# Fitting a minibinder to transcription elongation factor GreAB

The starting design is a helical minibinder of 71 residues that lays its first helix against the target, transcription elongation factor GreAB from Burkholderiales.

Target sequence, possibly one domain of the protein: MQPVSDSVERLLTELDFARLRKLNAAQPNPGLAALLSNADVLPGPQIGPDVVTMYSQFELEDVDTREVRTLAICYPEDSEPSSGFISVLSPLGGSLIGLRAGDVVRWDTPSGTKGATIRAVLFQPEATGDYVT

Starting binder: SERRRRESRREFSALRRQYYRGKRDPGASREAFEEVYRRARALLEESGDDPELMEKIRALLEGLEQAIRAR

Predicted structure:
Amino acid sequence: MQPVSDSVERLLTELDFARLRKLNAAQPNPGLAALLSNADVLPGPQIGPDVVTMYSQFELEDVDTREVRTLAICYPEDSEPSSGFISVLSPLGGSLIGLRAGDVVRWDTPSGTKGATIRAVLFQPEATGDYVT
Amino acid sequence: SERRRRESRREFSALRRQYYRGKRDPGASREAFEEVYRRARALLEESGDDPELMEKIRALLEGLEQAIRAR
């Protein structure tokens, strides 16, 4: 699969899709709207354990510096970047949701486009049978 | 009051983060989840003027009950 920044297909569980649609209706965000329009939606039990779902915890390696961070994607009210909880409405969080371990993500910052690799998904709620929290 | 509602939402966010950090940690104790549960129950009792927050707290309590039973 050839990496192209805006062409990587993203996967959402039905629950995440429904909740993200509600979020976008309340707080419109172009990146989230694009995600919702293009993502493949699957039942929670069918999502692969390597997919970054809401509240999954994963390792992200910067392609330039090789620095590794452990992050989780969360709803905006839970955002606490110092603890690794990144809002899905942020450029980084919005670009990560629905990708898999091994994927390269790119996102825009004031200093330019950044890139990182998702090294591993360390925890995924769905993989532990949690389809409702 | 608006200040009380903001404080309650901050507390909820802290509890939800603690829950997810505990779920990732295979060494997390039943007691750690029970403490988050007690705090979430107390917060629910204080949140009668915030129906959206109450719904979220109830969902978190369900997840905590499952985590506690699994331990």
């Amino acid at each position: 699969m050839q990496p192209v920044s805006d062409s990587v297909e993203r996967l959402l569980t039905e629950l995440d899709f429904a909740r993200l649609r509600k979020l976008n209706a309340a707080q419109p965000n172009p990146g989230l709207a694009a995600l919702l329009s293009n993502a493949d939606v699957l039942p929670g039990p069918q999502i692969g354990p390597d997919v970054v779902t809401m509240y999954s915890q994963f390792e992200l390696e910067d392609v330039d510096t090789r620095e590794v961070r452990t992050l989780a994607i969360c709803y905006p009210e839970d955002s606490e970047p110092s603890s690794g909880f990144i809002s899905v409405l942020s450029p980084l969080g919005g670009s990560l949701i629905g990708l898999r371990a091994g994927d390269v993500v790119r996102w825009d910052t004031p200093s330019g486009t950044k890139g990182a690799t998702i090294r591993a998904v360390l925890f995924q709620p769905e993989a532990t049978g949690d389809y409702v929290t | 009051s608006e200040r009380r509602r903001r404080e309650s939402r901050r507390e909820f966010s802290a509890l939800r983060r603690q829950y997810y950090r505990g779920k990732r940690d295979p060494g997390a104790s039943r007691e750690a989840f029970e403490e988050v549960y007690r705090r979430a129950r107390a917060l629910l009792e204080e949140s009668g003027d915030d129906p959206e927050l109450m719904e979220k707290i109830r969902a978190l309590l369900e997840g905590l009950e499952q985590a506690i039973r699994a331990r």

On that helix, Ser13, Arg16 and Arg17 meet an acidic patch formed by the target's Glu77, Asp78 and Glu80. Further along, binder Tyr20, Arg21, Lys23 and Arg24 cover a strand surface made of target Tyr55, Gln57, Phe85 and Phe123. From the binder's third helix, Lys56 forms a salt bridge with target Glu77.

All the structures here are predictions, and every effect on binding is computed from them rather than measured. Each mutant carries one replacement in the incumbent, the best design so far, and is compared with it.

## 1. A59P

Problem: Binder Ala59, in the third helix, only grazes target Thr133. What does proline do here?

Solution: The predicted effect is positive, and A59P is carried forward. Pro59 brushes target Val132 and Thr133, while binder Arg21 gains a salt bridge with target Glu80. The helices may settle a little differently, but the proline's faint contacts do not explain the gain.

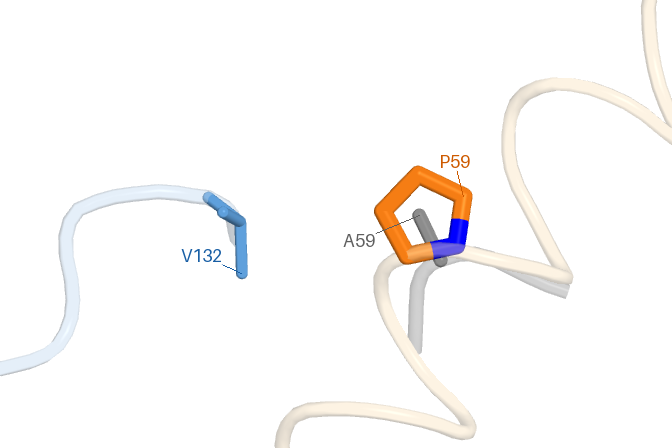
A59P beside target Val132, with the old side chain gray, the new one orange and the target blue. The close-ups each come from a single predicted structure, whose polar contacts are dashed; the discussion ignores those that don't recur across predictions.

## 2. R24F

Problem: Binder Arg24 lies against target Gln57, Phe85 and Phe123. How does phenylalanine compare?

Solution: Predicted binding is far stronger, and this mutant becomes the incumbent. Phe24 keeps those neighbours and adds target Ala72, although binder Arg16 no longer rests against target Tyr55. An aromatic ring probably suits this largely nonpolar surface better than a flexible, charged chain does.

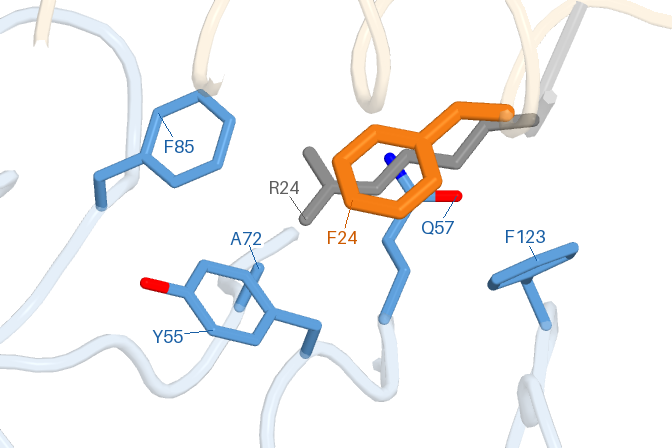
R24F among target Tyr55, Gln57, Ala72, Phe85 and Phe123.

## 3. E7R

Problem: Binder Glu7, early in the first helix, makes no lasting contact with the target. Does reversing its charge matter?

Solution: The replacement is predicted to be neutral and is not kept. Despite small contact gains elsewhere, Arg7 finds no partner either, and is presumably too far from the acidic patch to benefit.

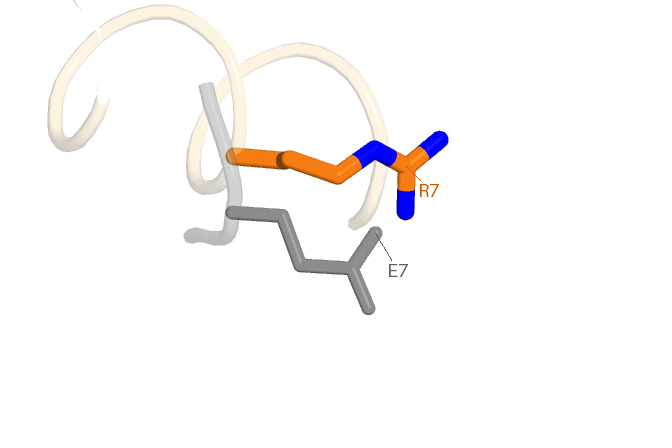
E7R, with no target residue near enough to draw.

## 4. S13N

Problem: Binder Ser13 nestles against target Asp78, hydrogen bonding to it and to the backbone of Glu77. What happens with asparagine, another polar residue?

Solution: The modelled interaction gets much weaker. Asn13 touches Glu77 but makes neither bond, and binder Arg17 loses its hydrogen bond to the Asp78 backbone. The site seems to need serine's short reach as well as its polarity.

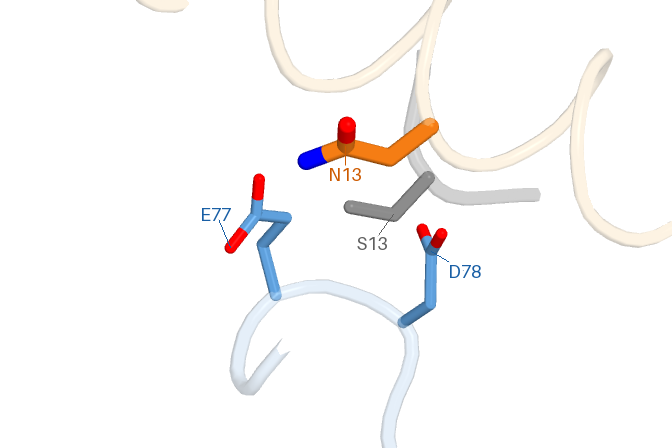
S13N next to target Glu77 and Asp78.

## 5. S1G

Problem: Ser1, in the loop that begins the binder, has no regular target partner. What follows from a change to glycine?

Solution: Predicted affinity is about the same, so the incumbent stands. Gly1 also stays clear of the target, and the added packing elsewhere brings no evident benefit.

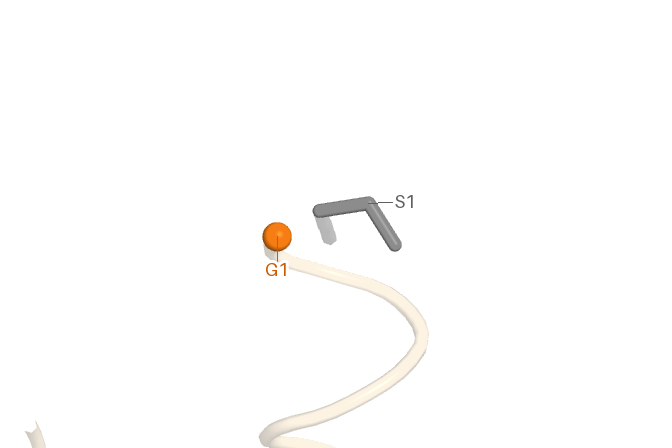
S1G, with no target residue close enough to show.

## 6. R17W

Problem: Binder Arg17 forms a salt bridge with target Glu80, hydrogen bonds to the Asp78 backbone, and lies along both residues and Phe85. How does tryptophan fare?

Solution: The predicted effect is strongly negative. Trp17 retains only packing against Glu80, and binder Ser13 loses its hold on target Glu77 and Asp78. The bulky, uncharged ring probably disturbs the fit along the whole acidic patch.

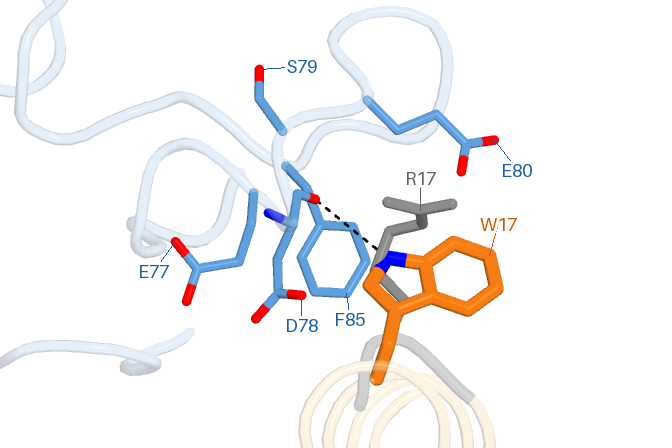
R17W with target Glu77, Asp78, Ser79, Glu80 and Phe85.

## 7. P59F

Problem: In the incumbent, binder Pro59 just skims target Val132. What difference does phenylalanine make?

Solution: Predicted binding is essentially unchanged, and proline stays. Phe59 makes the same glancing contact, which suggests there is no pocket here for a larger side chain to fill.

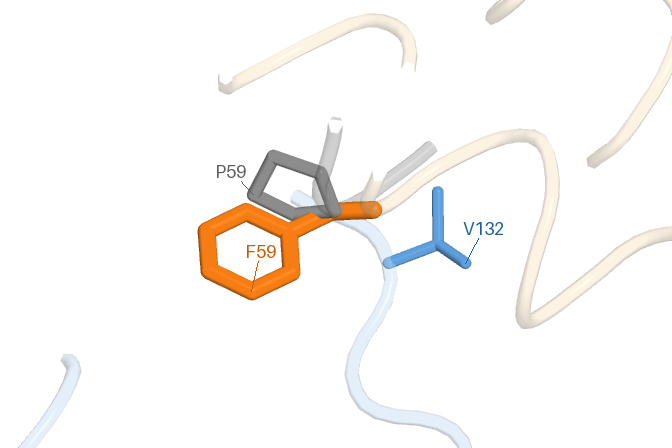
P59F near target Val132.

## 8. R17H

Problem: Binder Arg17 spans target Asp78, Glu80 and Phe85. What if histidine, a polar ring, takes its place?

Solution: Predicted affinity is much lower. His17 still bonds to the Asp78 backbone and touches Glu80 and Phe85, but a hydrogen bond replaces the salt bridge to Glu80. The bridge from binder Lys56 to target Glu77 also goes. Hydrogen bonding apparently cannot stand in for arginine's charge and length.

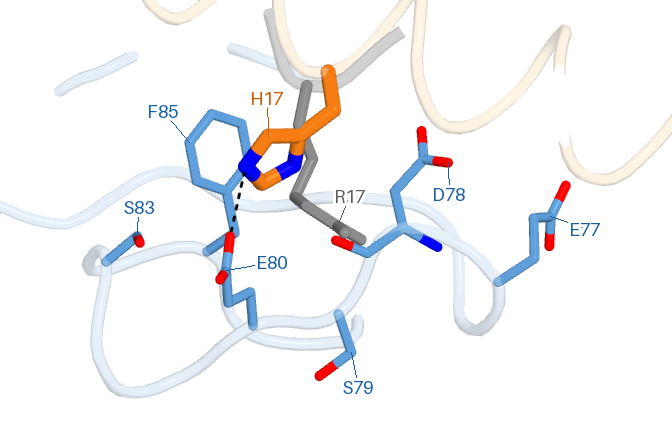
R17H amid target Asp78, Glu80, Ser83 and Phe85.

## 9. R16F

Problem: Binder Arg16 makes salt bridges with target Glu77 and Asp78 and a hydrogen bond to Tyr55. What does phenylalanine bring?

Solution: This replacement is predicted to be highly deleterious. The binder can no longer be placed reliably, so its new contacts are unknown. A likely cause is the loss of a positive partner for the acidic side chains. The same exchange helps at binder position 24, where the facing surface is largely nonpolar.

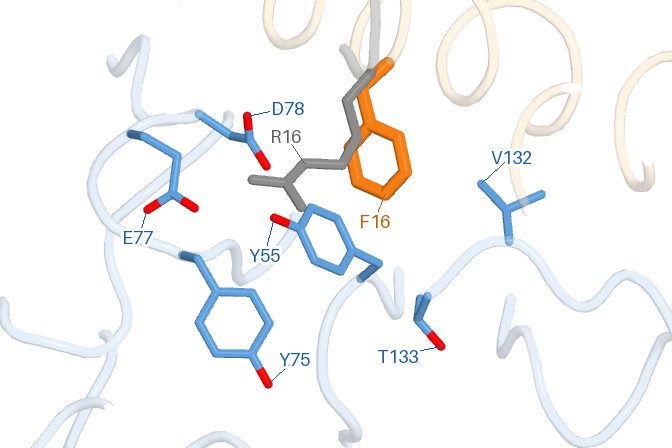
R16F with nearby target residues, including Tyr55, Glu77 and Asp78.

## 10. L60Y

Problem: Binder Leu60, in the third helix, does not consistently reach the target. What changes with the longer tyrosine?

Solution: Predicted binding is weaker. Tyr60 reaches target Val132, but binder Arg16 loses its hydrogen bond to target Tyr55. Making room for the ring may shift the helices at a cost that outweighs the new contact.

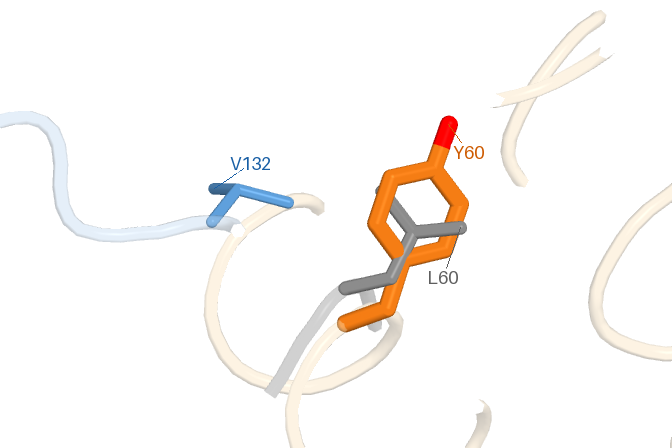
L60Y beside target Val132.

## 11. R17M

Problem: Binder Arg17 combines polar bonds to target Asp78 and Glu80 with packing against Phe85. How does methionine, long but uncharged, perform?

Solution: The modelled interaction gets weaker, though less sharply than with tryptophan or histidine. Met17 lies against Asp78 and Phe85 without the polar bonds, and binder Ser13 and Lys56 lose their bonds to target Glu77. A flexible chain may preserve part of arginine's fit while missing its charge.

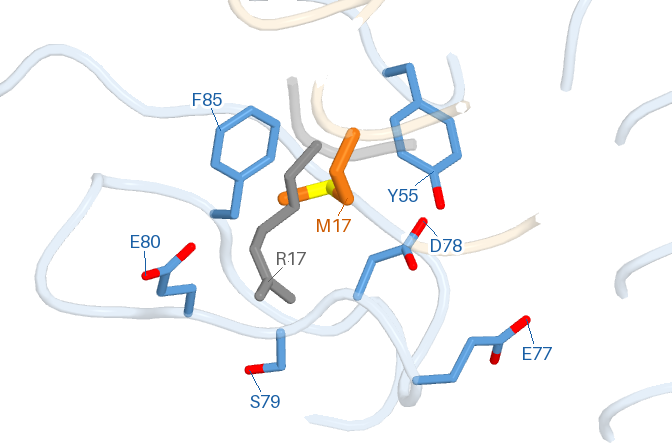
R17M facing target Glu77, Asp78, Glu80 and Phe85.

## 12. S13K

Problem: Binder Ser13 hydrogen bonds to target Asp78 and the backbone of Glu77. What does a positive lysine do beside these acidic residues?

Solution: Predicted affinity is far lower. No dependable arrangement of the complex emerges, leaving no contacts to read. Together with the asparagine result, this suggests a space too tight for longer side chains, even one of complementary charge.

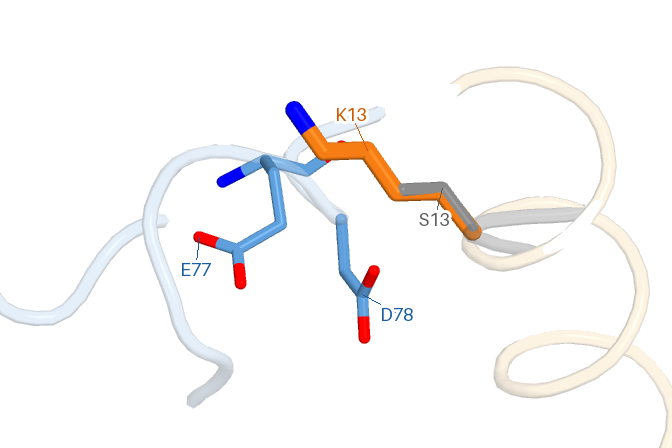
S13K laid onto the incumbent's pose, beside target Glu77 and Asp78.

## 13. Y19K

Problem: In the incumbent, binder Tyr19 hydrogen bonds to Asp130 in the target's terminal loop. What is the effect of lysine?

Solution: The predicted effect is negative. Lys19 forms no salt bridge with Asp130 and only brushes target Thr133. Tyrosine's rigid ring probably positions its polar tip in a way that flexible lysine does not.

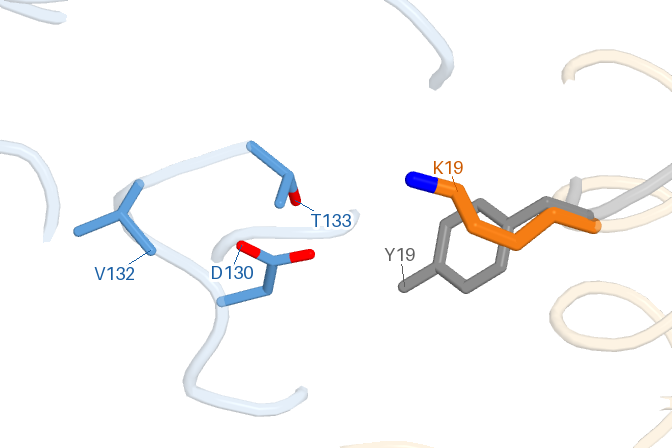
Y19K near target Asp130, Val132 and Thr133.

## 14. F24T

Problem: Binder Phe24 covers target Gln57, Ala72, Phe85 and Phe123. How does the small, polar threonine compare?

Solution: Predicted binding is much weaker. Thr24 gains a hydrogen bond to Gln57 and still meets Phe123, but loses Ala72 and Phe85. The new bond seems a poor trade for the ring's broad nonpolar coverage.

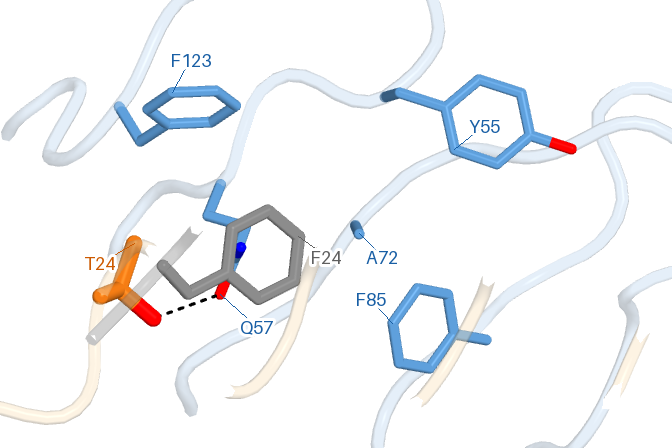
F24T against target Tyr55, Gln57, Ala72, Phe85 and Phe123.

## 15. R17G

Problem: Binder Arg17 reaches target Asp78, Glu80 and Phe85. What happens when glycine removes the side chain?

Solution: The change is predicted to be severely deleterious. Gly17 hardly reaches Asp78, and binder Ser13 loses its hydrogen bonds to the target. Arginine may help hold its neighbour in register, and glycine may also loosen the helix.

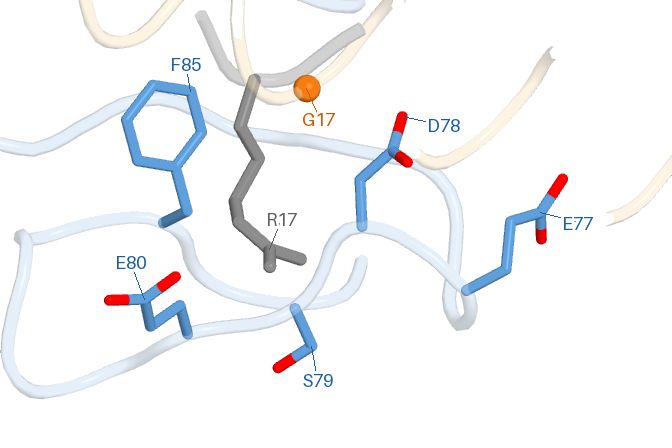
R17G opposite target Glu77, Asp78, Ser79, Glu80 and Phe85.

## 16. Y20T

Problem: Binder Tyr20 sits among target Tyr55, Phe85 and Phe123. What results from threonine here?

Solution: The modelled interaction gets far weaker, and the binder's position becomes too uncertain to assign contacts. Threonine is probably too short to span this aromatic cluster.

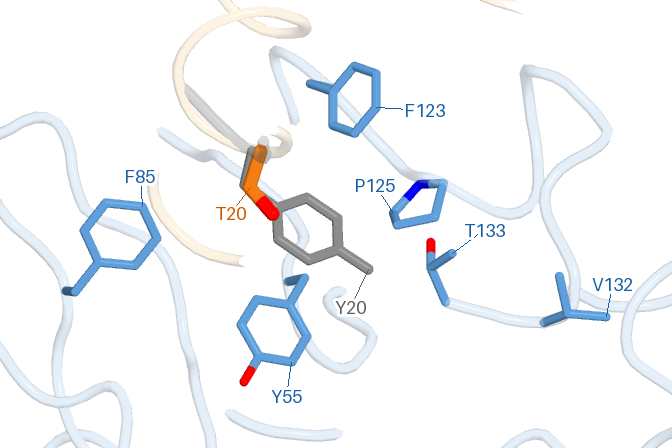
Y20T with nearby target residues, including Tyr55, Phe85 and Phe123.

## 17. F12S

Problem: Binder Phe12, in the first helix, has no persistent contact with the target. Does serine alter anything?

Solution: The replacement is predicted to be beneficial and joins the incumbent. Ser12 also stays off the target, but the third helix engages more: binder Glu55 forms a salt bridge with target Lys22, and binder Lys56 and Pro59 settle against target Glu77 and Thr133, respectively. Meanwhile, binder Arg16 gives up its bonds to target Tyr55 and Glu77, and binder Arg17 its packing against target Asp78. Removing the ring may let the helices reseat, though that explanation is indirect.

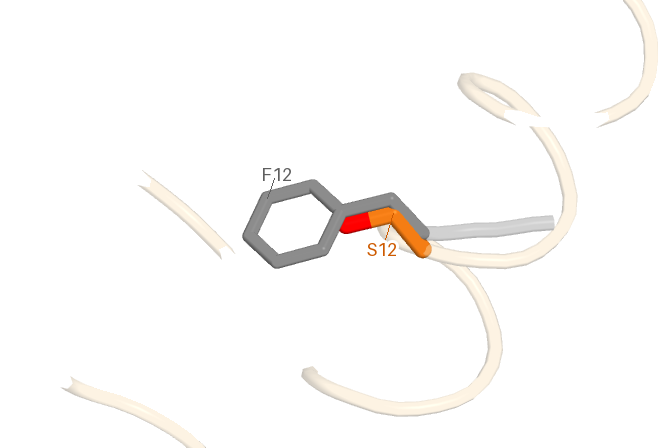
F12S, with no target residue within drawing range.

## What the predictions favor

The best design combines F12S, R24F and A59P. Its predicted binding is far stronger than that of the starting design, and its interface is modelled with confidence.

Final binder: SERRRRESRRESSALRRQYYRGKFDPGASREAFEEVYRRARALLEESGDDPELMEKIRPLLEGLEQAIRAR

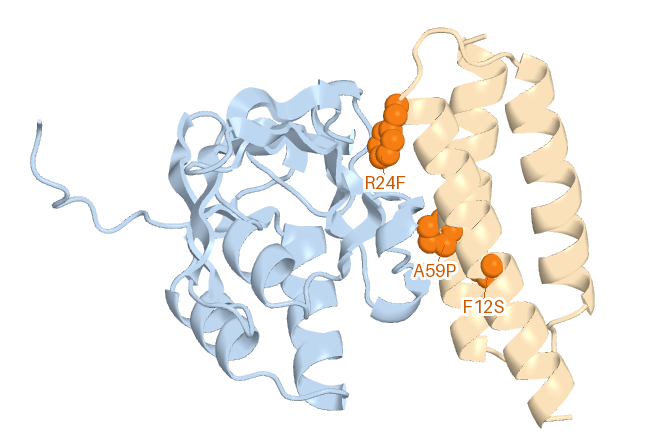
The whole final complex, with the target pale blue, the binder pale orange and the side chains that differ from the start as orange spheres.

The predictions favor a binder helix that matches two neighbouring surfaces. Facing the target's acidic Glu77, Asp78 and Glu80, they prefer a small hydrogen-bonding serine at binder position 13 and long, positive arginines at 16 and 17. Over the strands bearing target Tyr55, Ala72, Phe85 and Phe123, they prefer aromatic rings at binder positions 20 and 24.

Around this core, the binder does better with tyrosine than lysine at 19, with serine than phenylalanine at 12, and with proline than alanine at 59, where phenylalanine does about as well as proline. Binder Arg21, Glu55 and Lys56 add salt bridges, though no mutant tests them directly.

The predictions argue against lengthening the binder's Ser13, trading Arg16 or Arg17 for uncharged residues, shrinking the rings at 20 and 24, or placing tyrosine at 60. For this target, they favor side chains whose size and chemistry both match the surface they face.